A phenylalanine sits on a strand of the target, putative VP5 from Microviridae, with other hydrophobic side chains and a helix nearby. Our binder is a nanobody modelled against this surface. Every structure and outcome here comes from computation, and none has been measured.

Target, possibly one domain of the protein: MIINVYSIRDACVGFGNPFVQPNDDVALRTMRSLLIDPQSEFSRSPKDYSIWRVGTFDTDTGIIDSVIPEMLSRGECNG

Starting nanobody: QVQLVESGGGLVQAGGSLRLSCAASGRSVSSLPMAWFRQAPGKEREFVAAVYLGGGTYYADSVKGRFTISRDNAKNTVFLQMNSLKPEDTAVYYCAANTRPLGGPYESEFGYWGQGTQVTVSS

Here is the predicted structure of the unmutated complex.
């Protein structure tokens, strides 16, 4: 099975640890939930963070393939 | 620490419906991906359905369109509505919780498991 690999990018720091989700819709909904959750670190400065698709992982072979990173939501660094 | 208890399994004729429930205790699971897996006799355990943060869902191809996963965060409970059941759906169904909010669909990422509930679909 081929699954997507994502990373949350902090506009001031760079890409965080990669993680897998089954598709872009799930990843986007997860990101939106984290941005508004007071218990989440991402809600303190939500405009700093964006979510990117950065590759795929084949669960049958263990092969990771990179892609040109694609931003799914926008972020920016303000300082 | 999360404890998961499944209920709602049983014997049903092909074409029928069942609704499985998974009650979580010990902590809230509203911030964790939750999933159902199943294991038929003599087969490997397989993914069935998952619900992620923000309400995104993902289904195995074999159940897409027939099964619906949902959760009720106020009751700390996850459900699997199973319609149009087939004999090949016969299995022990397990509820599982991921250990991380950004956890993926892999069985190994699910650290909390219920004891399972038997579903038997007769022809």

Numbering is sequential along each chain, not by an antibody scheme. The nanobody's CDR2 faces the target's helix around Thr30, while CDR3 meets the strands bearing Ile3, Phe19 and Val20. Each design mutates the current lead, initially this starting nanobody, and is compared with it.

What does G103R do in CDR3?

Prediction: It ranks far worse. The binder's Gly103 hydrogen-bonds through its backbone to the target's Gln21, but with arginine no reliable complex emerges. There may be no room for a long side chain here.

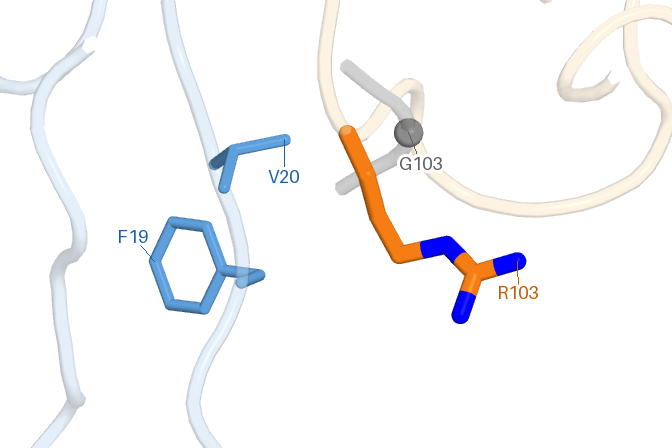
G103R overlaid on the earlier pose near target Phe19 and Val20, with the old side chain gray, the new one orange and target residues blue. Each close-up shows one of several predicted models, with close polar atoms joined by dashes; the discussion ignores those that don't recur across predictions.

How does G104I + E109S fare, also in CDR3?

Prediction: Predicted binding is far weaker. Both original residues only graze the target's Val20, yet the mutant has no dependable pose. Losing glycine's flexibility could distort the loop, though either mutation might be responsible.

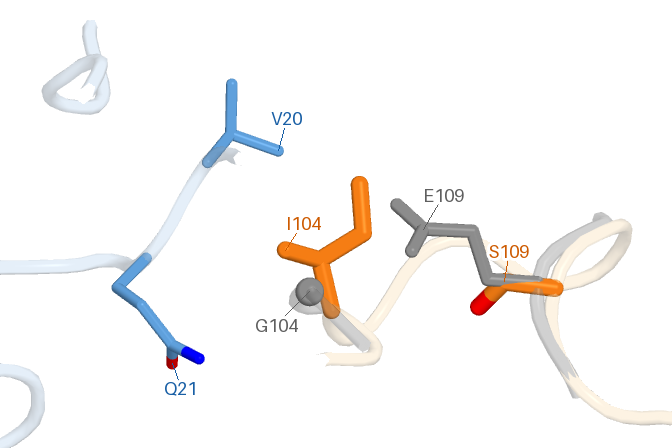
G104I + E109S near target Val20 and Gln21.

What about Y52M + L102P, one in each loop?

Prediction: This design is a far poorer predicted binder. The binder's Tyr52 rests against target Gln21, Pro22 and Val26. Its Leu102 packs with target Ile8, Phe19 and Leu34 and makes a backbone hydrogen bond to Gln21. The mutant finds no convincing placement, perhaps because it gives up an aromatic ring and constrains CDR3 at once.

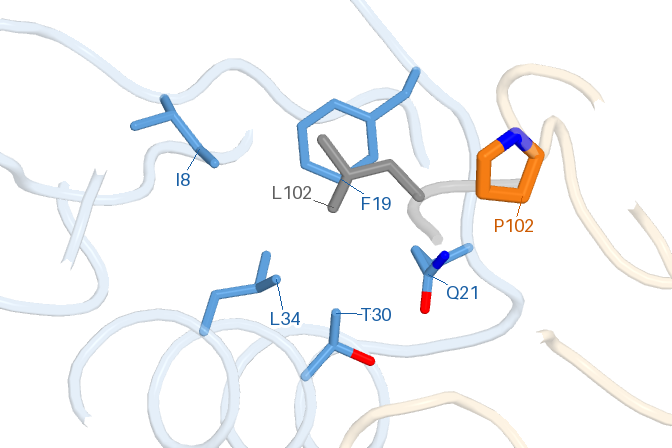
L102P overlaid on the earlier pose among target Ile8, Phe19, Gln21 and Leu34.

What follows from G54R in CDR2?

Prediction: It is expected to hurt greatly. The binder's Gly54 brushes target Arg29 and Ser33 on the helix, and the mutant cannot be placed with confidence. Crowding, or repulsion between the arginines, is a plausible cause.

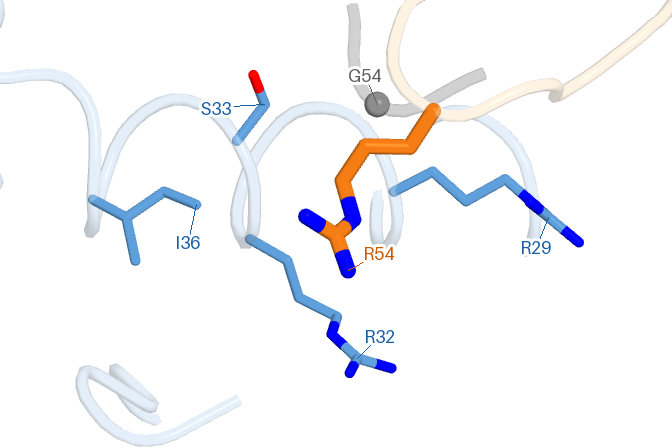
G54R near target Arg29, Arg32 and Ser33.

Suppose we trade residue types between the loops, with L53Y + Y106L?

Prediction: The design ranks better and becomes the current lead. The binder's Leu53 lay against target Thr30 and Leu34. Tyr53 keeps a backbone hydrogen bond to Thr30, packs along Ser33, Leu34 and Asp37, and hydrogen-bonds to Asp37, suggesting that a polar-tipped ring suits this mixed surface. The binder's Leu106 retains target Ile3, Val20 and Thr59 but loses Phe57, while its Pro105 gains target Val20, Gln21 and Pro22. We cannot divide the credit between the mutations.

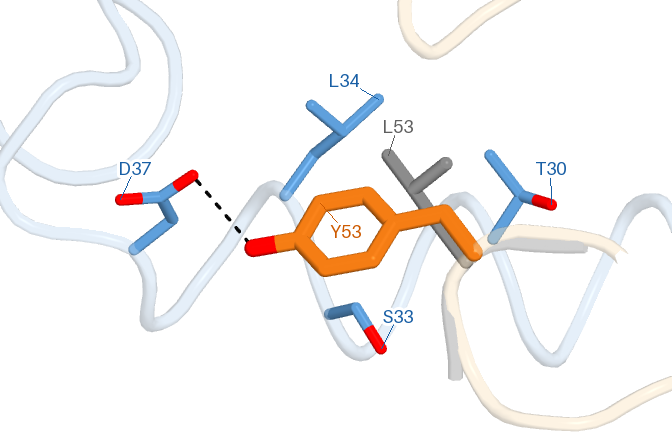
L53Y beside target Thr30, Ser33, Leu34 and Asp37.

What happens with P105M in CDR3?

Prediction: Predicted binding is weaker. The binder's Pro105 nestles among target Met1, Ile3, Val20, Gln21 and Pro22, whereas methionine keeps only Met1 and Pro22. The compact, rigid ring probably fits better than a flexible chain.

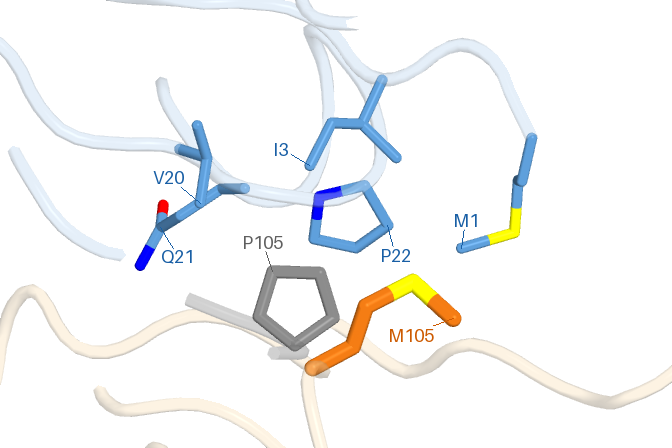
P105M with target Met1, Ile3, Val20, Gln21 and Pro22.

And Y58S in CDR2?

Prediction: This is a better predicted binder, and we carry it forward. The binder's Tyr58 touches target Met1 and Pro22, and serine keeps just Pro22. The binder's Pro105 also loses target Val20, so the contacts do not explain the gain.

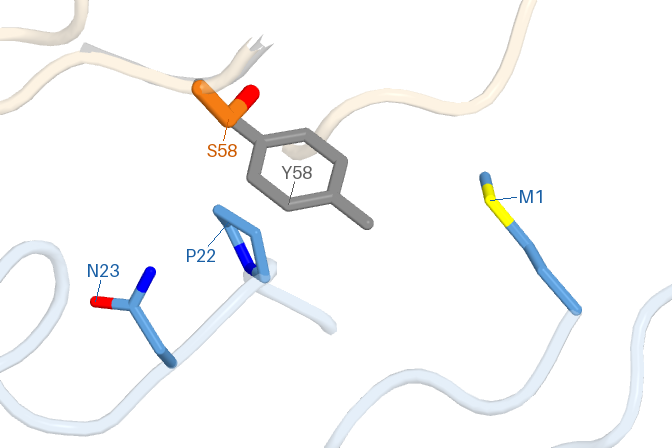
Y58S near target Met1, Pro22 and Asn23.

Where does Y52V + Y53G leave CDR2?

Prediction: It ranks far worse, with no trustworthy pose. In the current lead, Tyr52 covers target Pro22 and Val26, and Tyr53 stretches along the helix to target Asp37. Removing both rings probably leaves too little surface to hold the loop there.

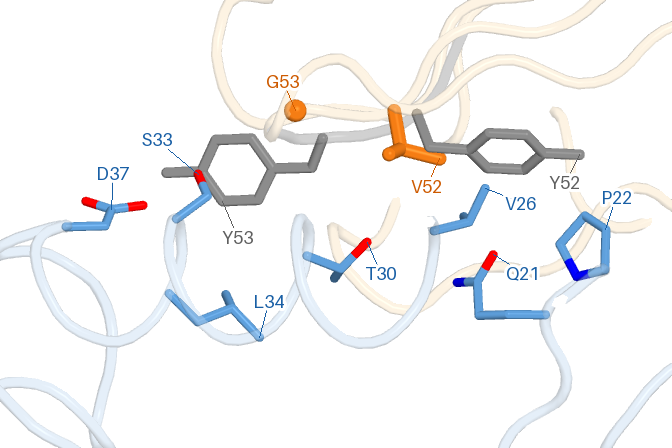
Y52V + Y53G with target Pro22, Val26, Thr30, Leu34 and Asp37.

What if CDR3 takes P105E + L106D?

Prediction: The pair is expected to hurt badly. The binder's Pro105 meets target Ile3 and Gln21, and its Leu106 meets target Ile3, Val20 and Thr59. The mutant settles into no clear pose, plausibly because burying carboxylates on this largely nonpolar patch is costly.

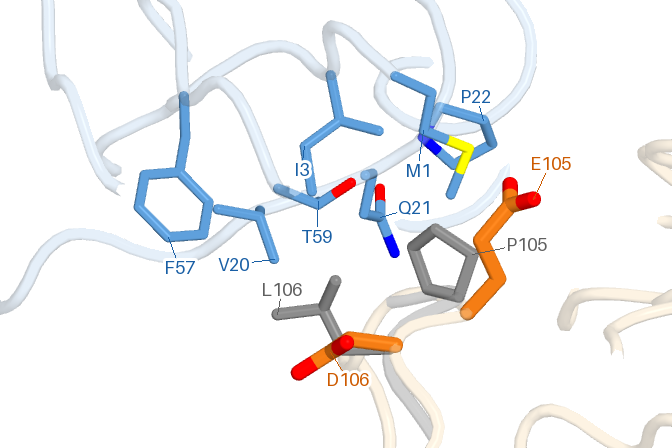
P105E + L106D overlaid on the earlier pose near target Ile3, Val20, Gln21 and Thr59.

How does G56S + L102M compare?

Prediction: It is a poorer predicted binder. In CDR2, Gly56 only skims target Val26 and Arg29, while serine packs against Val26 and hydrogen-bonds to Asp25. The binder's Met102 keeps target Phe19 and Leu34 and makes a backbone hydrogen bond to Gln21, but loses Ile8. That lost packing may outweigh the new bonds, though neither mutation is tested alone.

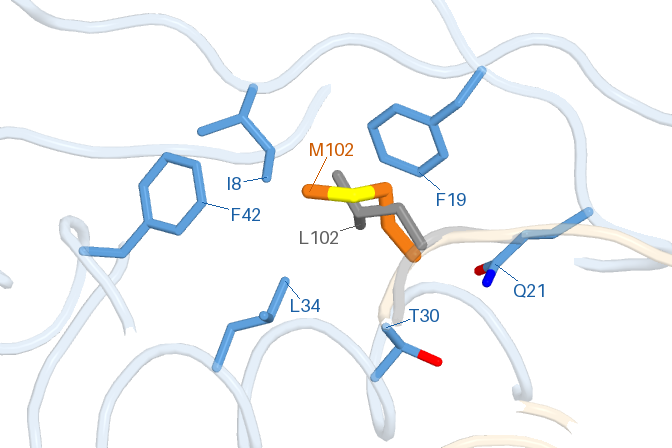
L102M among target Ile8, Phe19, Gln21 and Leu34.

What would you expect from Y52F + Y53I?

Prediction: Predicted binding is weaker. The binder's Phe52 preserves the packing with target Pro22 and Val26. Its Ile53 lies against target Thr30, Ser33 and Leu34, but lacks tyrosine's hydrogen bonds to Thr30 and Asp37. This points toward position 53 without proving it.

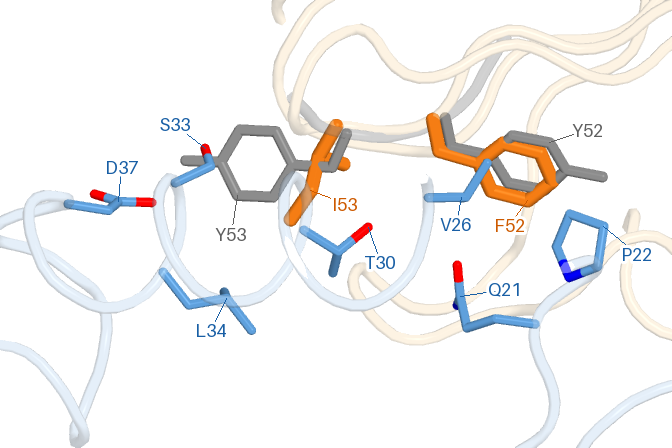
Y52F + Y53I with target Pro22, Val26, Thr30, Leu34 and Asp37.

What does S58N bring?

Prediction: It ranks about the same, so Ser58 stays. Asparagine touches target Pro22 as serine does, and the binder's Pro105 regains target Val20. Either small polar residue seems acceptable here.

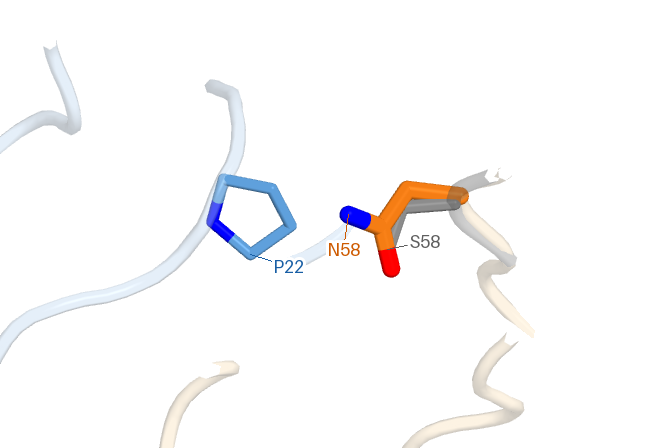
S58N beside target Pro22.

Now consider Y53D + S58T: which way does it go?

Prediction: Predicted binding is far weaker. The binder's Asp53 hydrogen-bonds to target Thr30 and Ser33, but gives up the ring's packing and brings negative charge close to target Asp37. Its Thr58 still touches target Pro22. In CDR3, Pro105 gains target Val20 while Leu106 loses it. Repulsion and lost packing at position 53 are the likeliest causes.

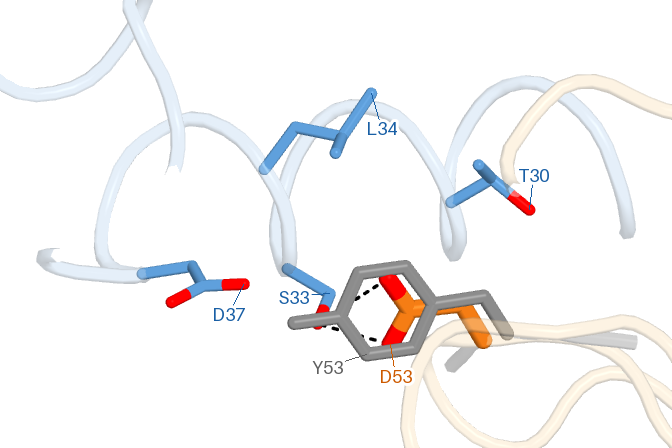
Y53D beside target Thr30, Ser33, Leu34 and Asp37.

How about L102W + L106Q in CDR3?

Prediction: The combination is expected to hurt. The binder's Trp102 keeps target Phe19 and Leu34 but, despite its size, misses Ile8. Its polar Gln106 keeps target Ile3 and Thr59 but loses Val20. Either loss of hydrophobic contact could matter.

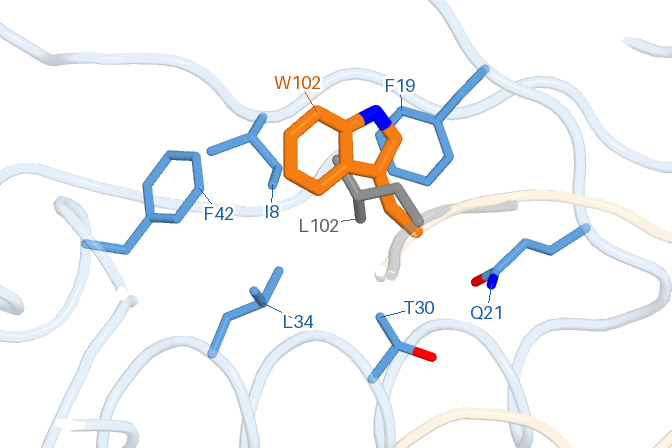
L102W among target Ile8, Phe19 and Leu34.

What is the effect of S108E, further along CDR3?

Prediction: Predicted binding is essentially unchanged, and the mutation is not kept. Neither serine nor glutamate makes lasting contact with the target, which may be why the charge is tolerated.

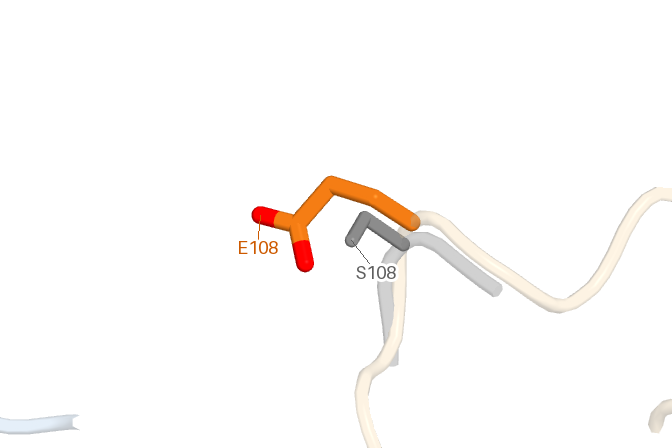
S108E, with no target residue close enough to be drawn.

And if we combine Y53F + G104V?

Prediction: The design ranks far worse and has no reliable pose. Phenylalanine removes the hydroxyl that lets the binder's Tyr53 bond to target Asp37. Valine adds a branched side chain where the binder's Gly104 lightly meets target Val20 and Gln21. The earlier design with Ile104 also lost its pose, casting suspicion on this position, but both designs carry a second mutation.

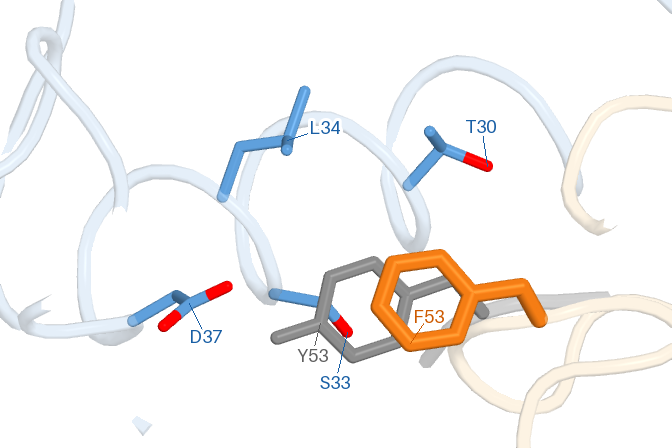
Y53F beside target Thr30, Ser33, Leu34 and Asp37.

What comes of L102R + P105M?

Prediction: It is a far poorer predicted binder, with no convincing placement. Arginine puts a charge where the binder's Leu102 sits among target Ile8, Phe19 and Leu34. Methionine replaces the proline against target Ile3 and Gln21. P105M alone ranked worse in an earlier lead but kept a pose, so arginine probably adds to the damage.

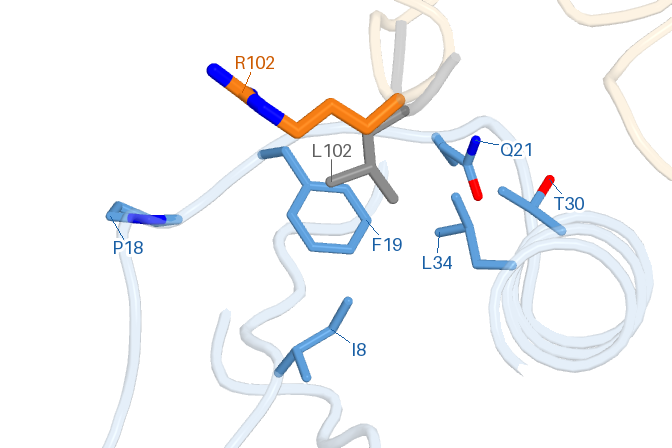
L102R overlaid on the earlier pose among target Ile8, Phe19 and Leu34.

Where does R100S + L106I take CDR3?

Prediction: Predicted binding is stronger, making this the current lead. Neither arginine nor serine at binder position 100 holds a steady target contact. The binder's Ile106 keeps target Ile3, Val20 and Thr59 and adds Phe57, while its Pro105 picks up target Met1. Isoleucine's branching may fit this patch better, although R100S could contribute indirectly.

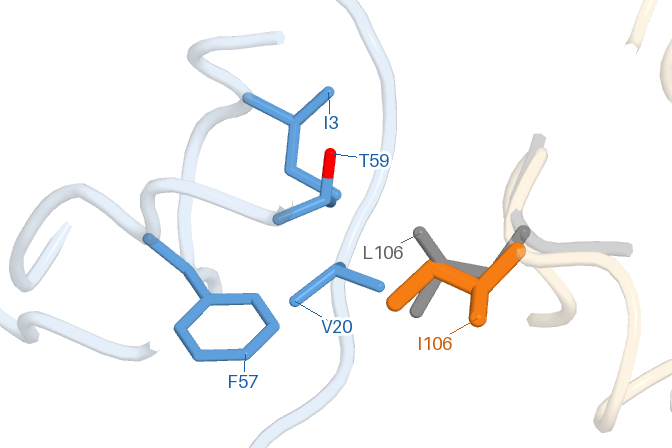
L106I with target Ile3, Val20, Phe57 and Thr59.

What does G56L do in CDR2?

Prediction: It ranks worse. Where glycine grazes target Val26 and Arg29, leucine packs against both and Asp25, and the binder's Gly54 gains a backbone hydrogen bond to Arg29. However, the binder's Tyr53 loses a backbone-to-backbone bond with target Thr30, and its Pro105 loses target Met1. The added bulk may shift the nanobody out of its preferred seat.

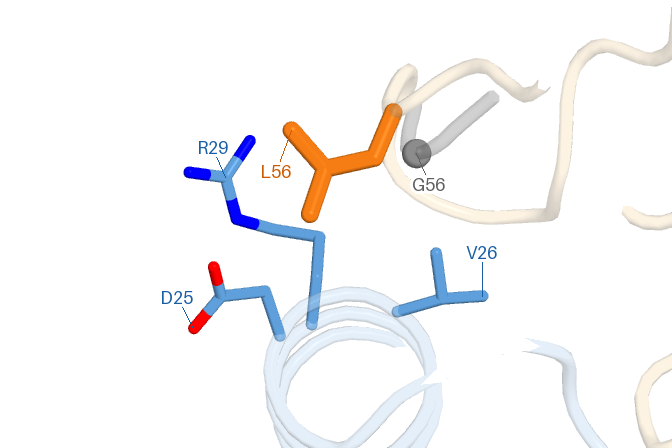
G56L beside target Asp25, Val26 and Arg29.

The best design overall therefore differs from the start by L53Y + Y58S + R100S + Y106I. It is a far better predicted binder, though its modelled interface is only moderately confident.

Final nanobody: QVQLVESGGGLVQAGGSLRLSCAASGRSVSSLPMAWFRQAPGKEREFVAAVYYGGGTSYADSVKGRFTISRDNAKNTVFLQMNSLKPEDTAVYYCAANTSPLGGPIESEFGYWGQGTQVTVSS

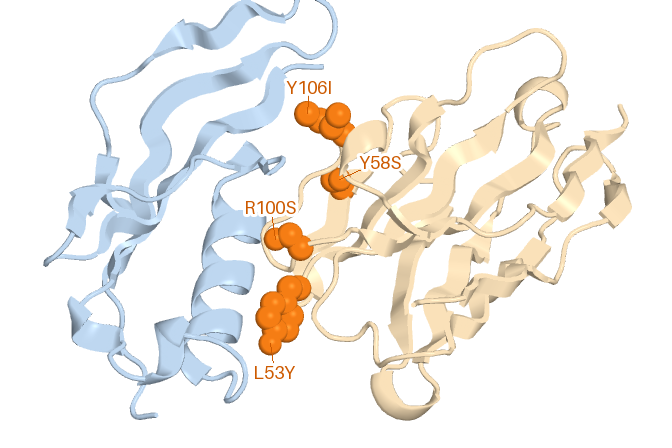
The final complex, with the target pale blue, the binder pale orange and side chains that differ from the start as orange spheres.

So what does this target want? In CDR2, the predictions favor an aromatic ring at position 52 over target Pro22 and Val26, and tyrosine at 53, lying along the helix and hydrogen-bonding to target Thr30 and Asp37. They prefer a small polar residue at 58 and glycine at 54 and 56.

In CDR3, they favor leucine at 102 against target Phe19 and Leu34, then glycines at 103 and 104, whose backbones bond to target Gln21 and Val20 respectively. Proline suits 105, against target Met1 and Ile3, and isoleucine suits 106, among target Ile3, Val20, Phe57 and Thr59. Several of these preferences rest on paired mutations and remain tentative.

The predictions argue against charges on the hydrophobic patches, an acid near target Asp37 and bulk in place of these glycines, even when a mutation adds contacts of its own.